The binder covered a mostly helical surface of an ArsR/SmtB family metalloregulator from Candidatus Accumulibacter, a patch that mixes aromatic, polar and charged side chains. All structures and binding outcomes here were computed, and none was measured.

Target: SIVRFDSNALPDRQYFGIVGTMTNTDAVTALAALAQDSRLAIFRLLVNNTPAGLTVGLIAEQLELPAPTLSFHLKTLTHAGLIRTAQEGRFVRCHAAMDRIDALVGFLTDNCCGGHPEICQAREP

Starting design, a 73-residue minibinder: GKKFKKEFIRLFLKALKVYGMTDFTEKEVEEFLEANDREAIKEEISQFARINPGNYELYRNLLEMYLKLMEEQ

Computed backbone of the complex, before any changes:
Amino acid sequence: SIVRFDSNALPDRQYFGIVGTMTNTDAVTALAALAQDSRLAIFRLLVNNTPAGLTVGLIAEQLELPAPTLSFHLKTLTHAGLIRTAQEGRFVRCHAAMDRIDALVGFLTDNCCGGHPEICQAREP
Amino acid sequence: GKKFKKEFIRLFLKALKVYGMTDFTEKEVEEFLEANDREAIKEEISQFARINPGNYELYRNLLEMYLKLMEEQ
Repeated sequence: SIVRFDSNALPDRQYFGIVGTMTNTDAVTALAALAQDSRLAIFRLLVNNTPAGLTVGLIAEQLELPAPTLSFHLKTLTHAGLIRTAQEGRFVRCHAAMDRIDALVGFLTDNCCGGHPEICQAREP
Repeated sequence: GKKFKKEFIRLFLKALKVYGMTDFTEKEVEEFLEANDREAIKEEISQFARINPGNYELYRNLLEMYLKLMEEQ
């Protein structure tokens, strides 16, 4: 139809930043951080333990990761915005940043079907 | 040698800083390198290159230095 002009295709999306709060660089950083077996396992473990999170020691124990390896991966995930840490006395407690994963999913599915979501309805085999 | 290993650690730390990970020390990098096998370390170096292609020469140099370090061991 006429209003399917789709002025919101590439230029409007980039110009306004209307959909999501995540930039392309943010998304690439987050995806790269998850594209490693140990980091994916850490993230999923923290999601499964939301909202309480887990201490670094418990993560290391459950995933059987050496402390230097876990420390490297936690810093990588934190830099990517996928987890947050809080000092809890002598311990550090880690939490999955659920808002950031929601933003990533929103970024990936933004303007599906060239801005025509009706096209992406389930199709007959 | 030990000088070459220290140069590698400093370059690895530089690569981390270029990537935006600025809170590592040389000791932490050394401990990470000792705790992980060669393939895991090569994969992390390769991931830096994929994420930030504008710094390809830095990451290529880092990988080349790592491979030389492994020949000494």

At the start, the binder's first two helices and adjoining loops lay against target P68, T69, F72, K75, T76 and H79. Its third helix and the following loop reached target A32 and R39. Every mutation below was made in the binder.

The first mutant combined F24Y and F32H. Loop residue F24 had packed on target F72 and K75, and F32, in helix 2, on target T69 and F72. Predicted binding was greatly diminished, and no reliable pose emerged. Both mutations added polarity beside the target's F72 ring, which may have been costly.

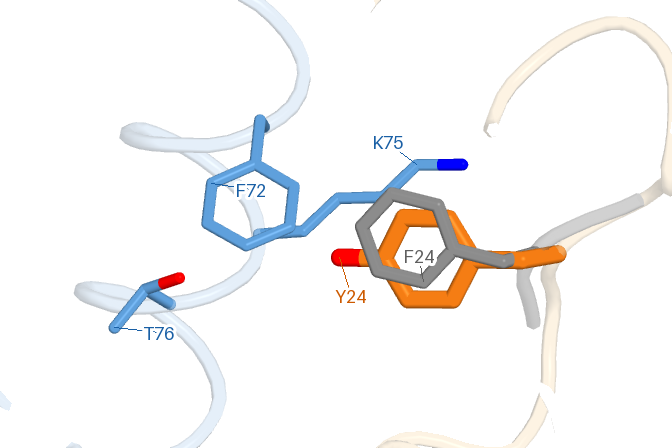
F24Y overlaid on the earlier pose near target F72, K75 and T76, with the old side chain gray, the new one orange and target residues blue. Dashes in these pictures mark polar contacts in a single prediction; the text goes by what most predictions agree on, which may be fewer bonds.

Next came N36F and A40E. Loop residue N36 had hydrogen-bonded to target T69, while A40, in helix 3, had no steady contact. The mutant was predicted to be the stronger binder and became the running best. F36 packed on target T69, F72 and H73, and E40 grazed target Q36. The added aromatic packing may have outweighed the lost hydrogen bond and the departure of binder F12 and L16 from target F72.

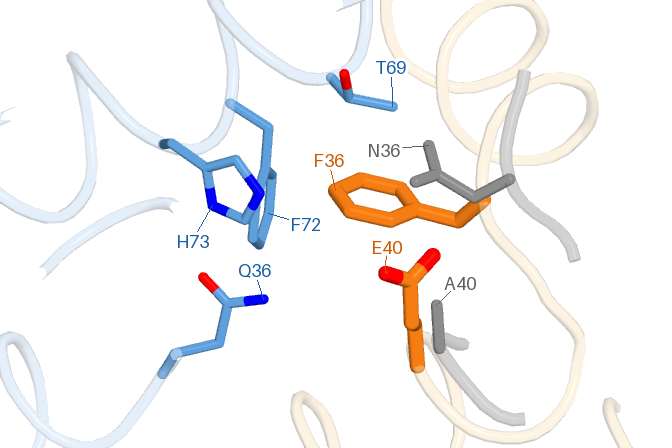
N36F and A40E with target Q36, T69, F72 and H73.

E43N and Q47S followed. E43, in helix 3, had no steady contact, whereas loop residue Q47 hydrogen-bonded to target R39 and the backbone of target A32. The swap left a weaker binder in the prediction. N43 found no partner and S47 only brushed target A32, suggesting that serine was too short to keep those bonds.

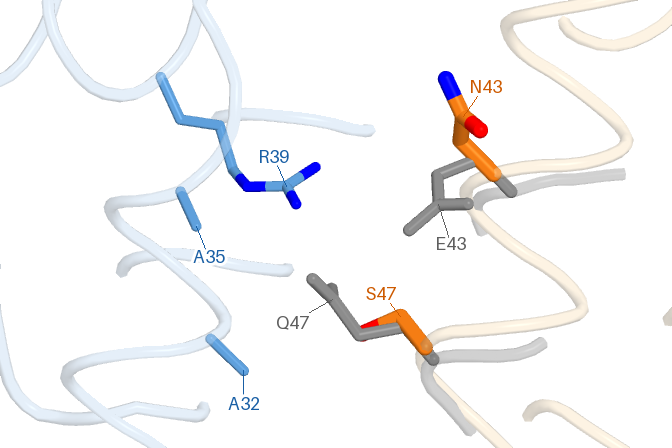
Q47S and E43N with target A32, A35 and R39.

Q47S was then paired with V18A, at a helix 1 position with no steady contact. This was a downgrade to modelled binding. S47 again lost the glutamine's hydrogen bonds, and the repeat pointed to that loss as a cost in this pose.

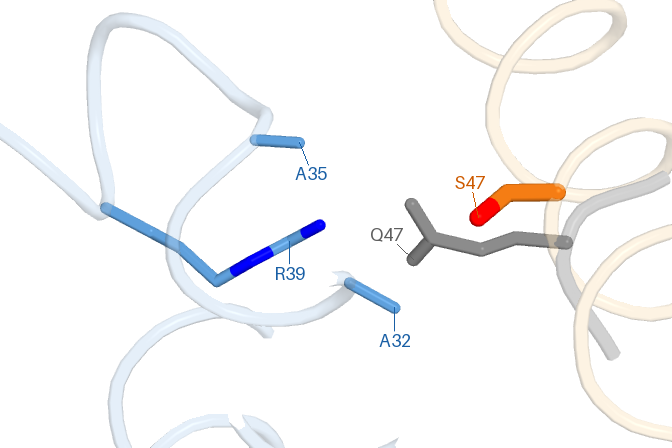
Q47S with target A32, A35 and R39.

Another mutant joined E43N, E44L and Y59F. Of the old residues only E44, in helix 3, engaged the target, forming a salt bridge with R39 and packing on F72. Next to the running best, it was predicted to bind far worse, with no dependable pose. Leucine cannot pair with arginine, making the lost salt bridge a plausible cause.

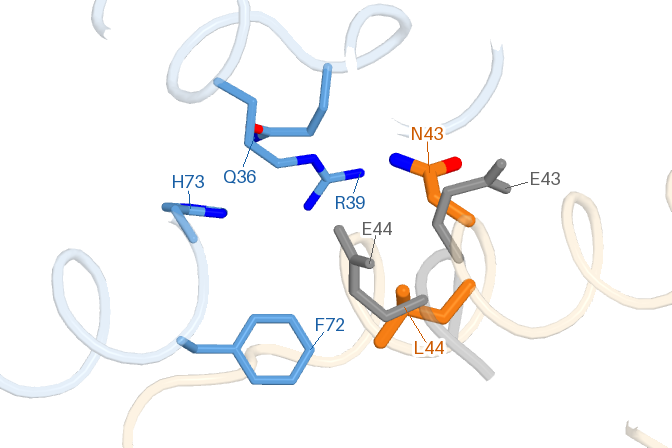
E44L and E43N overlaid on the earlier pose, with target Q36, R39, F72 and H73.

R38P and F48D were examined together. Binder R38, in helix 3, had no steady contact, and loop residue F48 grazed target F72. Computed binding fell sharply, and the binder could not be placed with confidence. Proline may have disturbed the helix, though the two effects could not be separated.

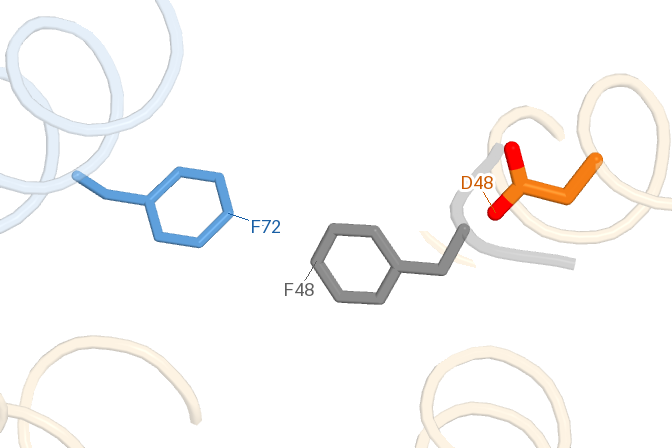
F48D overlaid on the earlier pose, with target F72.

F36S, Q47S and L58I were then built into the running best. F36 had packed on target T69, F72 and H73, Q47 had bonded to target A32 and R39, and L58, in helix 4, had no steady contact. The mutant was the stronger predicted binder and was carried forward. Its pose shifted: S36 hydrogen-bonded to target T69, binder F12 and L16 returned to target F72, and binder Y19 left target H79. S47 merely brushed target R39. The small serine at 36 perhaps allowed a seating in which the glutamine mattered less.

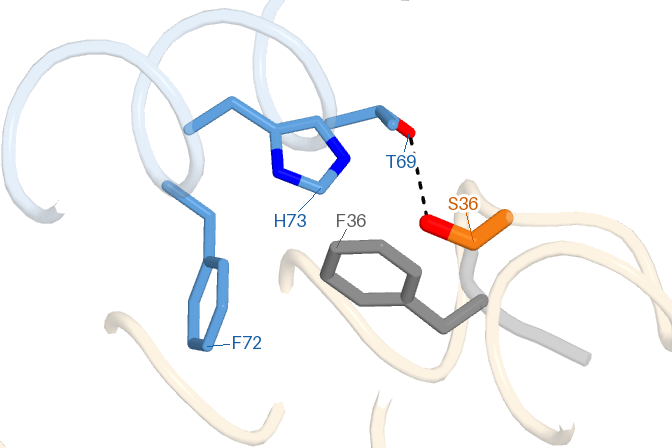
F36S with target T69, F72 and H73.

F24M and S36D altered the residue packed on target F72 and K75 and the one bonded to target T69. Swapping them in left a much weaker modelled binder. M24 kept both packing partners, but D36 made no steady contact. Losing the bond to T69, losing the aromatic ring, or both could have been responsible.

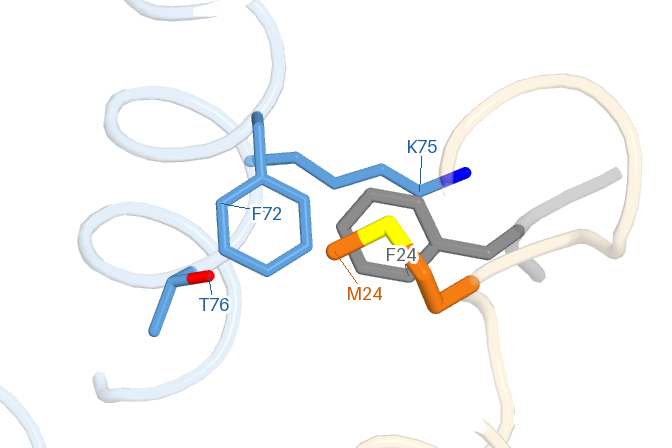
F24M with target F72, K75 and T76.

E43N, F48D and I51A came next. E43 now hydrogen-bonded to target Q36 and the backbone of target D37, close to that residue's like charge, while loop residues F48 and I51 had no steady contact. The set was a predicted downgrade. N43 added a hydrogen bond to D37, D48 grazed target R39, and A51 packed on target A32, so the contacts did not explain the loss.

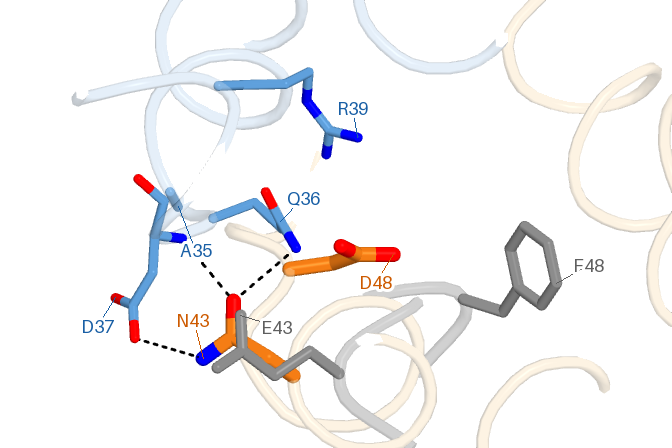
E43N and F48D with target A35, Q36, D37 and R39.

F48D was also tried with N61K, in helix 4. Neither old residue had a steady target contact. This mutant was predicted to bind better and became the running best. Neither new residue made steady contact either, but binder A49 settled on target A32 and binder R50 approached the like-charged target R39. Any benefit was probably indirect, perhaps through the loop's shape.

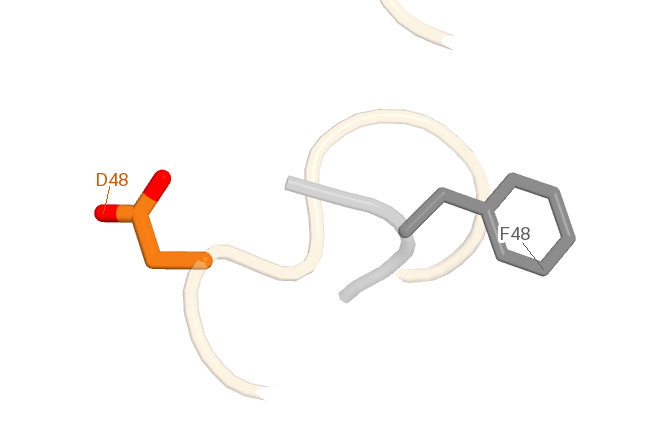
F48D with the old binder overlaid on the new pose and no target residue near enough to draw.

E43N and E44L were examined as a pair, replacing the hydrogen-bond partner of target Q36 and the salt-bridge partner of target R39. Predicted binding was greatly diminished. N43 bonded to target Q36 and D37, L44 packed on target Q36 and F72, and binder D48 took up a salt bridge with R39. That substitute apparently could not make up for the glutamate at 44.

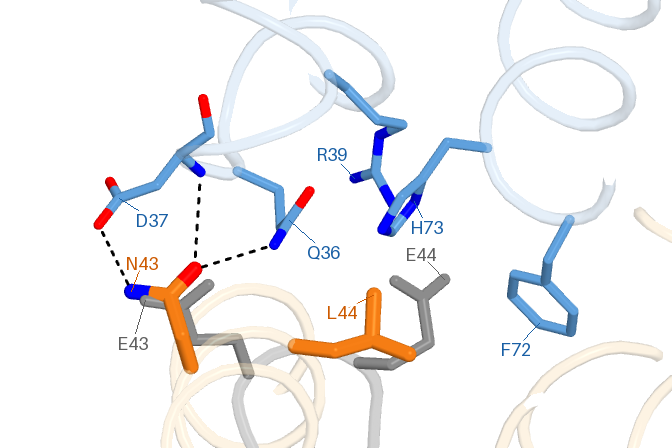
E44L and E43N with target Q36, D37, R39, F72 and H73.

The next mutant carried A35R and E43R. Binder A35, in helix 2, had packed on target P68, and E43 had bonded to target Q36. It was by far the weaker binder in the prediction and had no reliable pose. Arginine may have been too bulky against P68, and a positive charge at 43, despite the acidic target D37 nearby, did not rescue it.

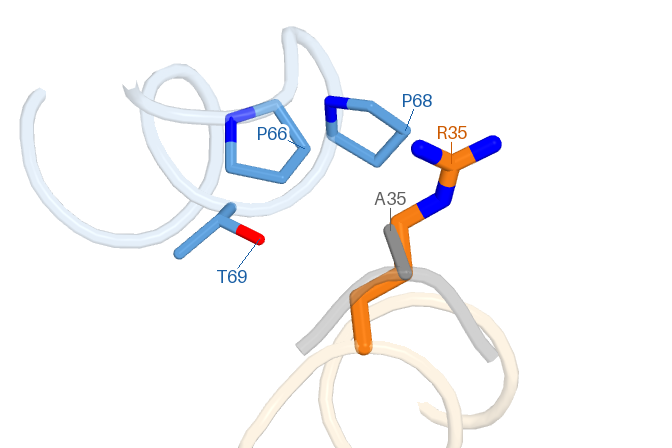
A35R overlaid on the earlier pose, with target P66, P68 and T69.

L16M and D23E were conservative swaps. L16, in helix 1, had packed on target F72, and loop residue D23 had bonded through its backbone to target K75. They left a much weaker predicted binder. Both contacts survived and E23 added a hydrogen bond to target H79, while binder M21 left target T76 and binder A49 left target A32. These shifts did not clearly explain so large a drop.

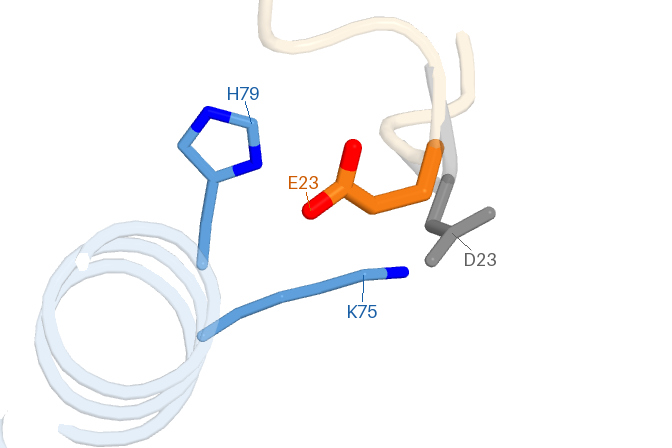
D23E with target K75 and H79.

Y19G and F24I followed. Y19, in helix 1, had only grazed target T29 and A32, while F24 lay on target F72 and K75. The pair was a downgrade to computed binding. I24 kept both partners and G19 brushed target H79, but binder D23 traded its backbone bond to K75 for a salt bridge. Glycine may have loosened the helix, or isoleucine may have fitted less well than a ring.

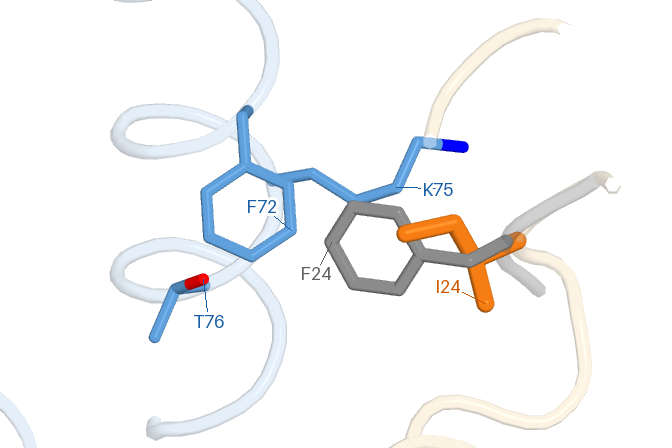
F24I with target F72, K75 and T76.

F24V was combined with E40Q. Alongside F24's packing, E40 by now hydrogen-bonded to target Q36, S38 and H73 and packed on target T69 and H73. The mutant was predicted to bind worse than the running best. V24 lost F72 and scarcely reached K75, and Q40 kept only the bonds to S38 and H73. Either thinned patch could account for the result.

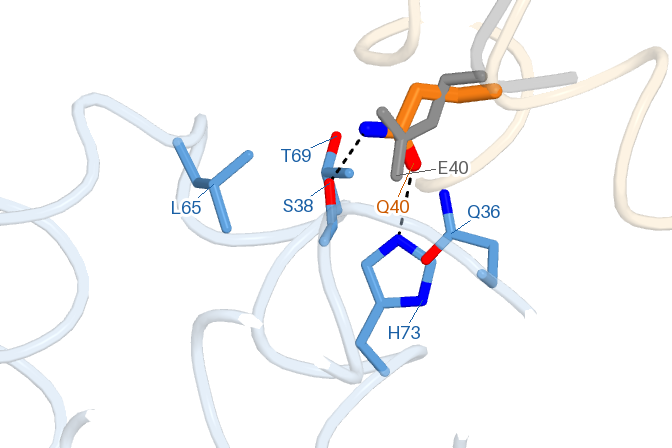
E40Q with target Q36, S38, L65, T69 and H73.

M21L, T22D and E44L were examined together. In the first loop, M21 had packed on target T76 and H79 and T22 had no steady contact, while E44 paired with target R39. Modelled binding dropped steeply. L21 kept only H79, D22 found no partner, and L44 packed on target Q36 and F72 without the salt bridge. Every mutant containing E44L fared this badly, which implicated the lost glutamate.

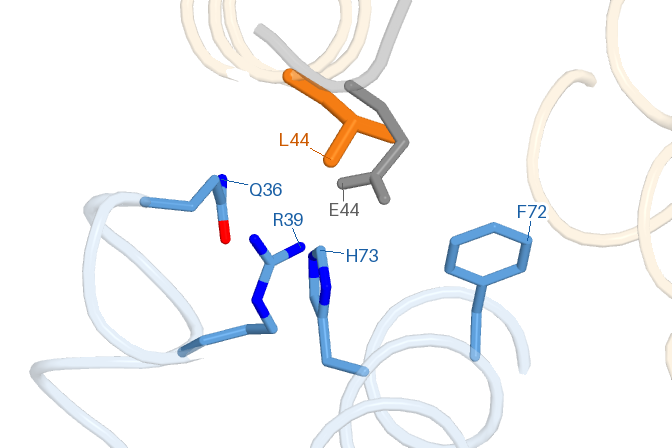
E44L with target Q36, R39, F72 and H73.

L11E, M21L and E43N were built into the running best. L11, in helix 1, had no steady contact, M21 lay on target T76 and H79, and E43 bonded to target Q36. This was the weaker predicted binder. E11 made no steady contact and N43 kept Q36 while engaging target D37, but L21 again lost T76. Methionine's longer reach may have mattered.

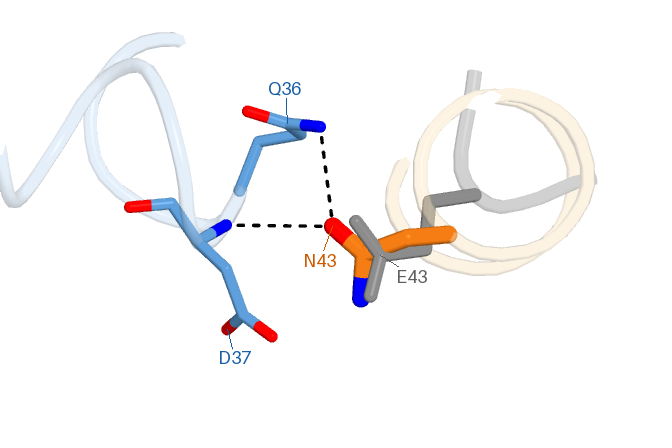
E43N with target Q36 and D37.

The best design overall was therefore the one made by adding F48D and N61K. It differed from the start by N36S, A40E, Q47S, F48D, L58I and N61K, and was predicted to bind far better, with a confidently modelled interface.

Final design: GKKFKKEFIRLFLKALKVYGMTDFTEKEVEEFLEASDREEIKEEISSDARINPGNYEIYRKLLEMYLKLMEEQ

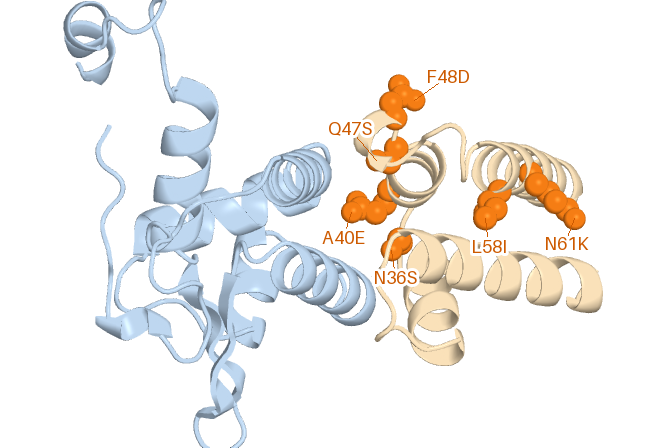
The whole final complex, with the target pale blue, the binder pale orange and side chains that differ from the start as orange spheres.

The predictions favored a hydrophobic cradle for target F72, built from binder F12, L16, F24 and F32, with phenylalanine kept at 24. Beside it, binder M21 spanned target T76 and H79, binder D23 and E28 held target K75, and binder E31 and a small A35 met target P68. On the polar side, they favored serine at 36 for target T69, glutamate at 40 for target Q36, S38 and H73, and especially glutamate at 44 for target R39. Binder E43 bonded to target Q36, and no mutant replacing it improved, even when the nearby charge repulsion was removed.

Because mutations always came in groups, these preferences remain inferences. The changes to avoid, as modelled, were leucine at 44, smaller or more polar residues at 24, histidine at 32, arginine at 35, aspartate at 36 and proline in helix 3. Q47S and F48D appeared in both better and worse mutants, so their value seemed to depend on the pose and the accompanying mutations.